# Designing a minibinder against a TfoX family protein

The target, a TfoX family protein or possibly one domain of it, has the sequence MGHKPKPPSGGFVIECRRMAFDEQLAKRIQNIVGKKKAVMSKQMFGGIAFMLDGKMFVGVVGDDLMVRVGKEQGPELLEREGARPMDFTGKPMAGYLYVDETGFRSDAELEEWIGYATRFVKTIKK

The starting binder, 63 residues long, is QDEVEAFVRMFFDDDPEEERVAKRAFRRLKRAGGFGGDYEERQLYFIRKILEALEEYRERRRR

Here is the predicted structure of the unmutated complex.
């Protein structure tokens, strides 16, 4: 007897009606990652963060995707359409990117970004 | 457990030294107390101070 399906959908979105993040994008992410065990989400700073085995890897802030790709991949991935450095209070966050909608129009593009993040966080020890 | 605690735990765990610096800065801010702004202003203030501590750490490493 595995996990039951999540509770009836009608109740689960009541508290998330007008958030500071794009709920459709969050749902797209959830559909790609939520079928895998060990993914959880948490609302924070007006957005939503997704964790894989307790390690933050992707999120949504406003209309933008937030992606943790690590310091080695960051410079190359910043050249892709829609990608820009993540800043918090004007301070750069090395290894983190924002991607605007031009960089994830298709689900294939979104899955690719999630893949970079998934592979990176699996390298984090402890 | 607030959003700043989650930030410290989740955003620097790929660099043990930076994680240590961020956690120490957060503990110091908590002990100091006394920020007079609302919840969101306080969270941003703490984040800003933590990132400043990390910047100072990085500068010392570069000499």
């Amino acid at each position: 007897m595995g996990h039951k399906p999540k509770p009836p959908s009608g109740g689960f979105v009541i508290e998330c009606r007008r958030m500071a993040f794009d709920e459709q994008l969050a749902k797209r992410i959830q559909n790609i990652v939520g079928k895998k065990k060990a993914v959880m989400s948490k609302q924070m700073f007006g957005g939503i963060a997704f964790m894989l085995d307790g390690k933050m890897f992707v999120g949504v802030v406003g209309d933008d995707l937030m992606v943790r790709v690590g310091k080695e991949q960051g410079p190359e991935l910043l050249e892709r359409e829609g990608a820009r450095p993540m800043d918090f209070t004007g301070k750069p966050m090395a290894g983190y990117l924002y991607v605007d909608e031009t960089g994830f129009r298709s689900d294939a593009e979104l899955e690719e970004w999630i893949g970079y993040a998934t592979r990176f966080v699996k390298t984090i020890k402890k | 457990q607030d959003e700043v605690e989650a930030f410290v735990r989740m955003f620097f765990d790929d660099d043990p030294e930076e994680e240590r610096v961020a956690k120490r800065a957060f503990r110091r801010l908590k002990r100091a107390g006394g920020f007079g702004g609302d919840y969101e202003e306080r969270q941003l203030y703490f984040i800003r101070k933590i990132l400043e501590a990390l910047e100072e750490y990085r500068e010392r490493r570069r000499r």

The site combines a hydrophobic face, formed by target M44, F45, M51, M56, F88, M93 and Y96, with a basic edge around R68 and K71. Binder helices 1 and 3 lie against the face, and the acidic loop after helix 1 meets the edge. None of these binders has been made or assayed, so every structure and binding effect is a prediction. Each variant is compared with the parent sequence, the best design up to that point, and all mutations are in the binder.

## Helix 1 and the hydrophobic face

The first variant combines E3D, M10Y and R63Q. Binder E3 packs against target M44 and F45 and hydrogen-bonds to the F45 backbone, M10 rests on target M44 and M51, and R63 has no stable contact. The variant is predicted to strengthen binding and becomes the parent sequence. D3 preserves the glutamate's interactions, while Y10 leaves M44 but keeps M51 and a backbone hydrogen bond to target R68. Aromatic rings pair well with methionine, although the contacts do not explain the gain.

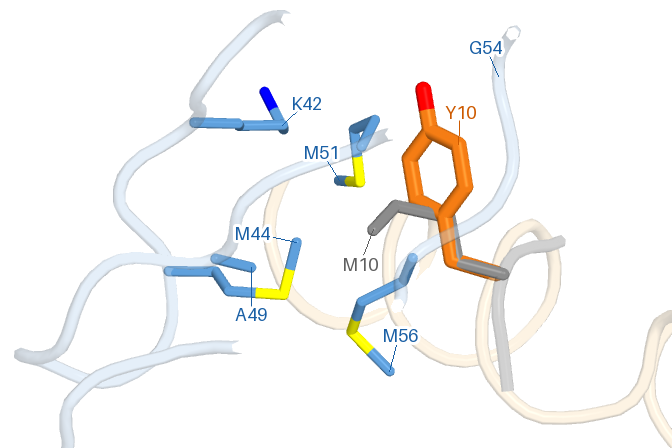
M10Y near target M44, M51 and M56, with the old side chain in gray, the new one in orange and target residues in blue. Only one of the repeated predictions is pictured each time, with dashes for its possible hydrogen bonds; the description keeps to bonds found in a majority of the models.

D2Q, D3E and Y10F alter a residue with no target contact, the aspartate beside target F45 and the tyrosine on target M51. The predicted effect is negative. E3 behaves like D3, and F10 keeps M51 while also touching target G54. The tyrosine hydroxyl may matter, but no lost contact shows this.

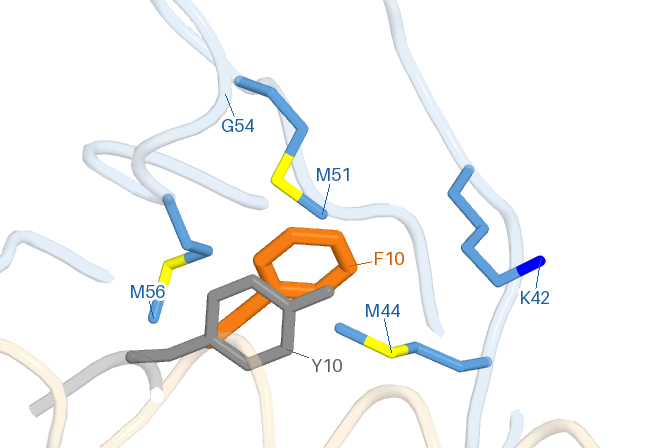
Y10F beside target M51, G54 and M56.

A6L, F11L and I47A are tried together. Binder A6 touches target M44; F11 lies among target M44, M56, F88, M93 and Y96; and I47, in helix 3, meets target F45, F88 and T89. This variant ranks better, and all three mutations enter the parent sequence. L6 extends to target K42, L11 retains M56 and Y96, and A47 touches only F45, while binder L44 gains F45 and F88. Redistributing bulk may seat the helices better, though no single mutation can be credited.

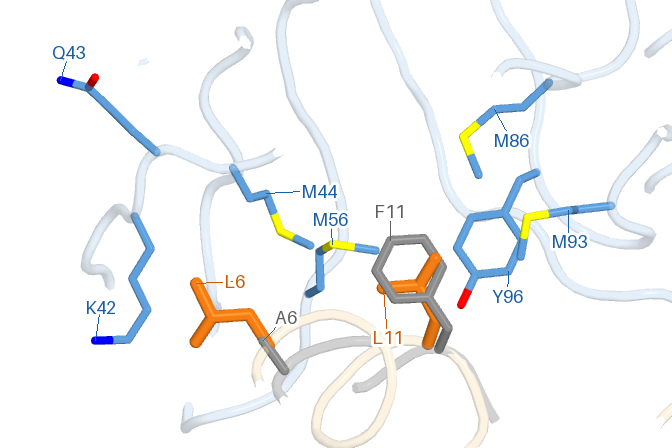
F11L and A6L among target K42, M44, M56 and Y96.

D3N, F7L and F12P change the aspartate bonded to the target F45 backbone, the ring packed against target F45, F88 and M93, and a second ring on M93. The variant is predicted to weaken binding greatly. The pose shifts: N3 loses the hydrogen bond, L7 reaches only F45, and P12 makes no lasting contact. Binder residues 10 and 11 also lose their backbone bonds to target R68 and Y96. Removing both rings plausibly unseats the helix.

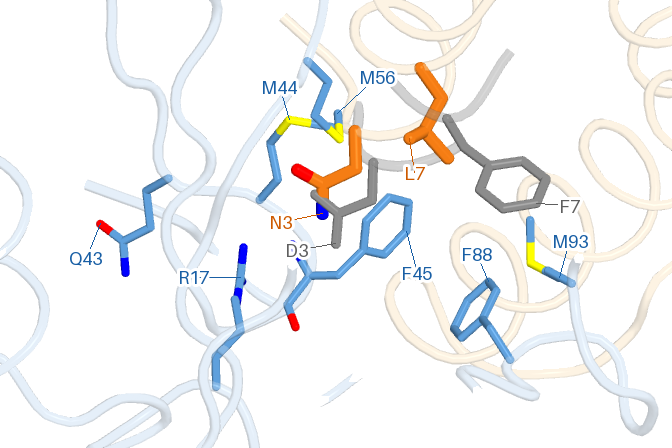
D3N and F7L near target M44, F45, F88 and M93.

In L6F, L11A and E55D, the leucines being replaced cover target K42 and M44, and M56 and Y96, respectively; E55 has no stable partner. The combination is computed to be unfavorable. F6 spreads onto target M51 and M56, and D55 pairs with target K91, but A11 keeps only its backbone bond to Y96. Binder Y10 and D13 also lose polar links to the target. Added contact elsewhere apparently cannot make up for these losses.

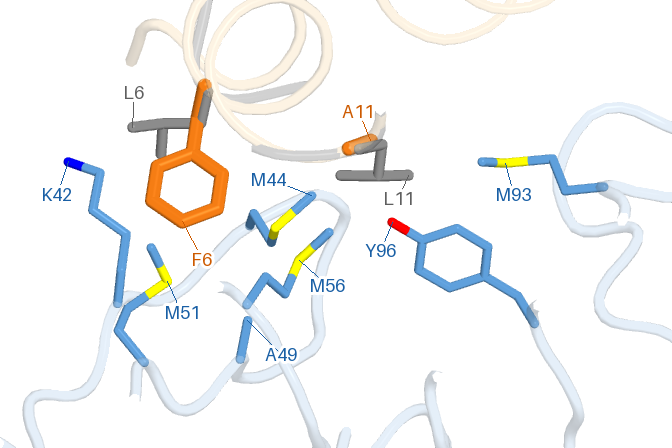
L11A and L6F with target K42, M44, M56 and Y96.

## The acidic loop and the adjoining helix

Binder D14 forms a salt bridge with target R68 and packs against F120 and I124. D14E is combined with E41D, at a position free of target contacts, and R58M, which removes a positive charge close to target K71. The variant ranks worse. E14 turns toward K71 and abandons R68 and I124, while neither D41 nor M58 engages the target. Glutamate preserves the charge but is probably too long for this site.

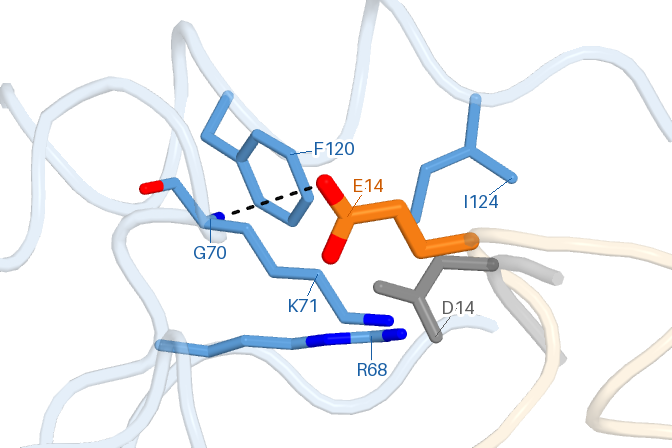
D14E beside target R68, K71, F120 and I124.

D3S, L6T and E40Q affect binder contacts with target M44 and F45, with K42 and M44, and with C16, respectively. They are predicted to diminish binding. S3 and T6 keep their predecessors' partners, Q40 only grazes target R18, and binder D13 loses its salt bridge to target K55. Threonine offers less nonpolar surface than leucine and suits a helix less well, which may contribute.

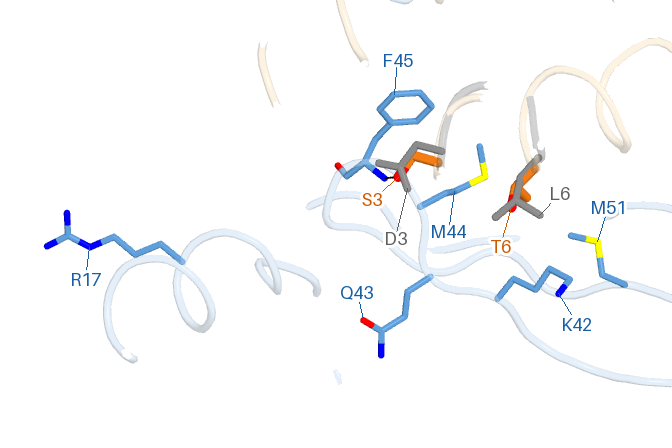
D3S and L6T against target K42, M44 and F45.

L6R, F7I and D14S replace the leucine beside target K42, the ring between target F45, F88 and M93, and the aspartate paired with target R68. The predicted effect is strongly negative, and no reliable pose emerges. Placing arginine near a lysine, removing the ring and neutralizing the aspartate could each be responsible.

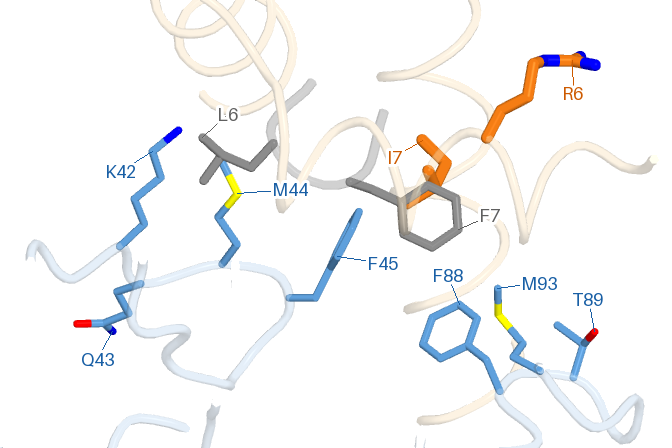
F7I and L6R with target K42, M44, F45 and F88.

The next mutations are Y10I, D13Y and E41K. In the parent sequence, Y10 packs against target K42, M51 and G54, D13 forms salt bridges with target K55 and R68, and E41 has no target partner. This variant ranks far worse. The binder moves, I10 settles on target M44 and M56, Y13 makes no stable contact, and binder F7 loses target F88 and M93. The missing salt bridges may have helped hold the pose.

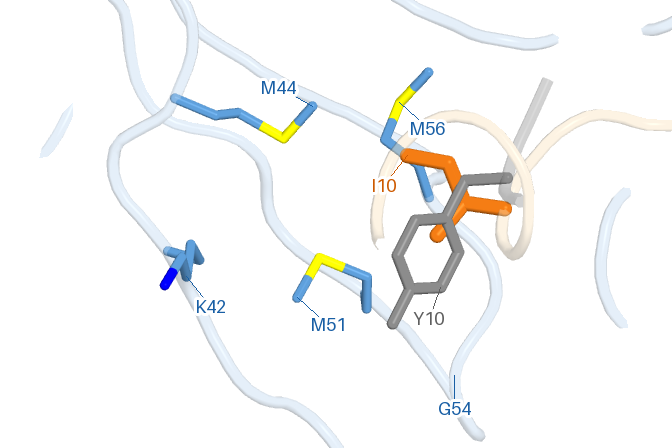
Y10I among target K42, M44, M51 and M56.

## Packing around target M56 and Y96

Y10L and L11A shrink the binder residues covering target K42, M51 and G54, and M56 and Y96; D38L changes a loop residue without target contacts. The set is predicted to weaken binding. L10 packs on M51 and M56, L38 remains unengaged, and A11 again loses its side-chain packing. Binder D13 also parts from target K55. Both variants carrying A11 rank below the parent sequence, suggesting that alanine underfills this spot.

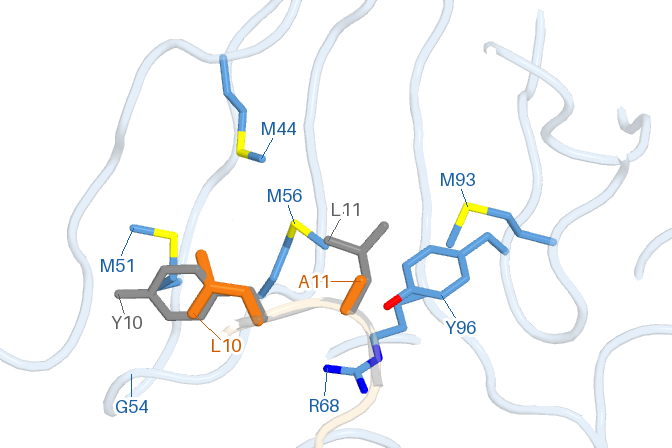
Y10L and L11A near target M51, M56 and Y96.

L6F, F7G and L11M rework the stretch of helix 1 that runs from target K42 and M44, past F45, F88 and M93, to M56 and Y96. The result is computed to be highly unfavorable. F6 and M11 both broaden their contacts, even reaching F45, but G7 scarcely meets the target, and binder L44 loses F45 and F88. The neighbors seem unable to substitute for the F7 ring, and glycine may also destabilize the helix.

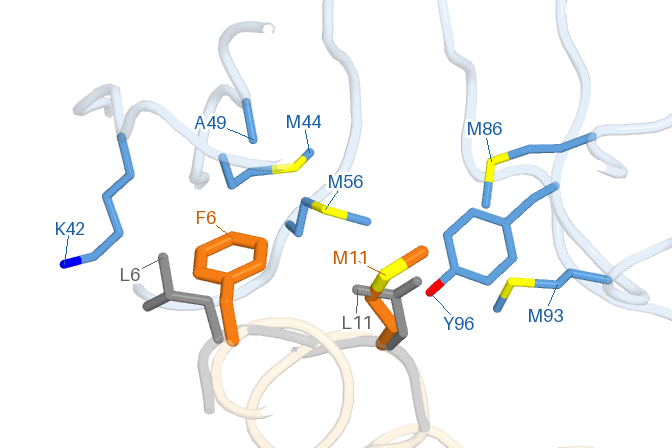
L11M and L6F with target M44, M56, M93 and Y96.

## The basic edge around target R68

L6T, D14L and E18K change the leucine on target K42 and M44 and the acids paired with target R68 and K71, respectively. The variant is predicted to diminish binding sharply and cannot be placed with confidence. L6T appeared earlier in a variant that kept its pose, so the likelier cause is removing one negative charge and reversing another opposite basic residues.

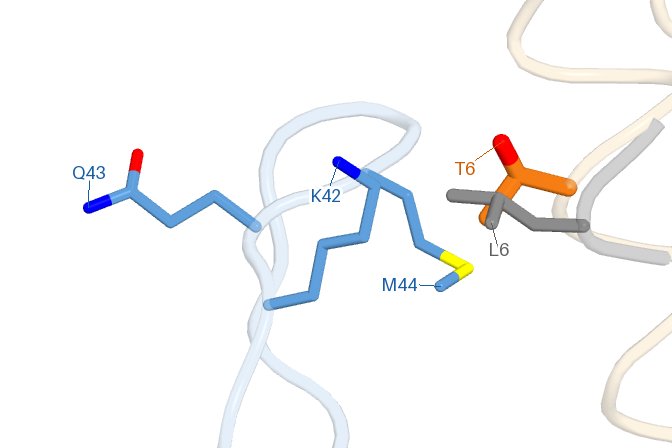
L6T beside target K42, Q43 and M44.

Q1M, D14N and E41L involve a terminal residue that brushes target K42, the aspartate at target R68, and a residue with no stable contact. This variant ranks much worse, with no dependable pose. Asparagine has nearly the shape of aspartate but lacks its charge. Because the other two positions hardly engage the target, the result points to the salt bridge, without isolating it.

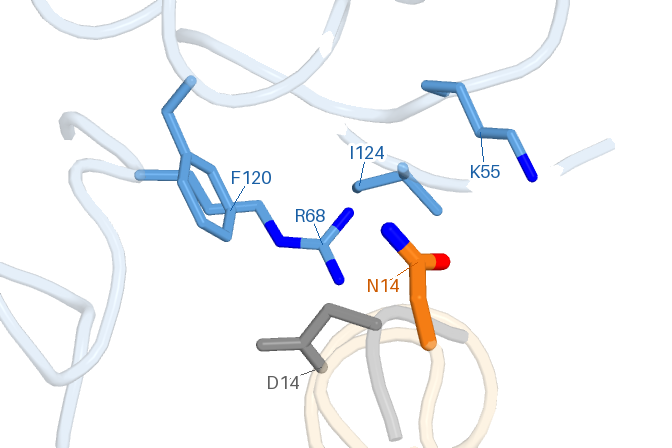
D14N near target K55, R68, F120 and I124, with the variant superimposed on the parent sequence's pose.

In the variant carrying F12L, D14E and L44M, the original residues touch target M93; R68, F120 and I124; and F45 and F88, respectively. The predicted effect is negative. The new binder methionine adds target T89, but L12 and E14 barely reach their former partners, and binder E18 loses target K71. Once more, glutamate allows a pose yet seems a poorer fit than aspartate.

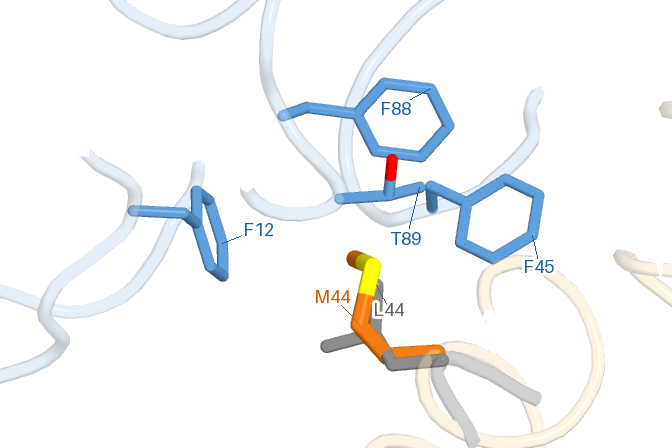
Binder L44M beside target F45, F88 and T89.

L11M, D13I and D38E replace the leucine on target M56 and Y96, the aspartate bridging target K55 and R68, and a residue without target contacts. Together they are predicted to weaken binding substantially. M11 keeps the leucine's partners and E38 stays unengaged, whereas I13 only skims the basic residues and binder Y10 loses its backbone bond to R68. As with D13Y, the lost charge is the probable cause.

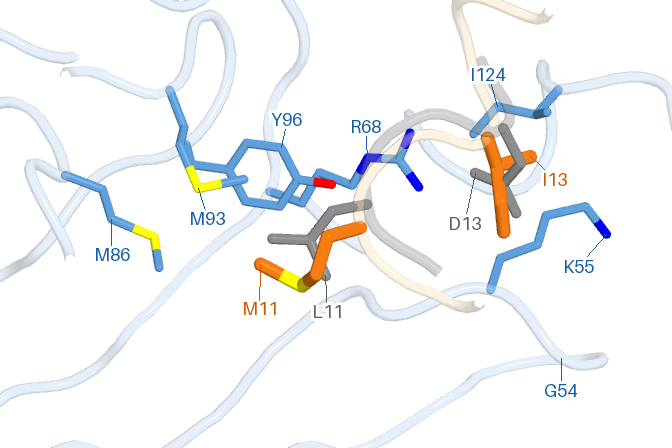
L11M and D13I with target K55, R68, M93 and Y96.

D3Y, D14S and E40S remove acids that contact target M44 and F45, the R68 region, and C16, respectively. The variant is computed to be very unfavorable and has no trustworthy pose. Tyrosine may crowd the F45 loop, but every variant with an uncharged residue 14 has this outcome, making D14S the leading suspect.

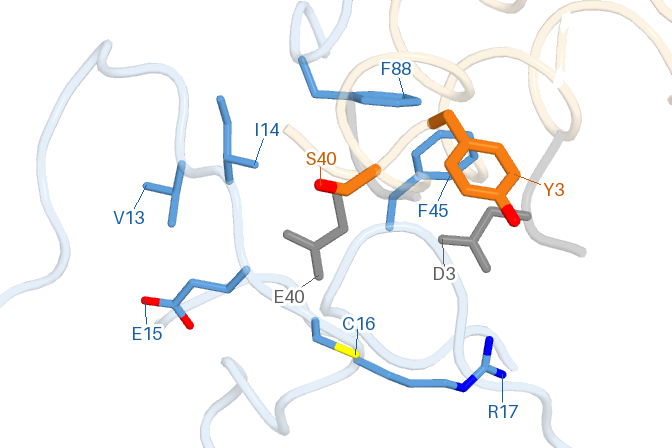
D3Y and E40S near target C16, R17 and F45, with the variant overlaid on the parent sequence's pose.

## What the target asks of a binder

The best design is the third variant, which carries E3D, A6L, M10Y, F11L, I47A and R63Q. It ranks far better than the start, and its interface is predicted with confidence.

Its sequence is QDDVELFVRYLFDDDPEEERVAKRAFRRLKRAGGFGGDYEERQLYFARKILEALEEYRERRRQ

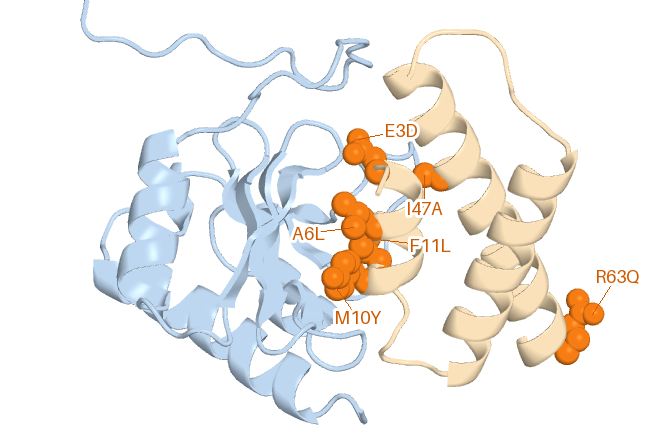
The final complex, with the target in pale blue, the binder in pale orange and side chains that differ from the start as orange spheres.

Because mutations come in groups, the preferences at individual positions are inferences. On the hydrophobic face, the predictions favor phenylalanine at binder position 7 against target F45, F88 and M93, flanked by leucine at 6, tyrosine at 10 and leucine at 11. Binder D3 hydrogen-bonds to the target F45 backbone, F12 covers target M93, and L44, a small A47 and L51 complete the packing from helix 3.

At the basic edge, they favor aspartate at binder positions 13 and 14, facing target K55 and R68, with E18 opposite target K71. The changes to avoid are removing the ring at 7, shrinking 11 to alanine, neutralizing either aspartate and lengthening D14 to glutamate. Extra hydrophobic contact nearby is not predicted to compensate in any variant that loses these features.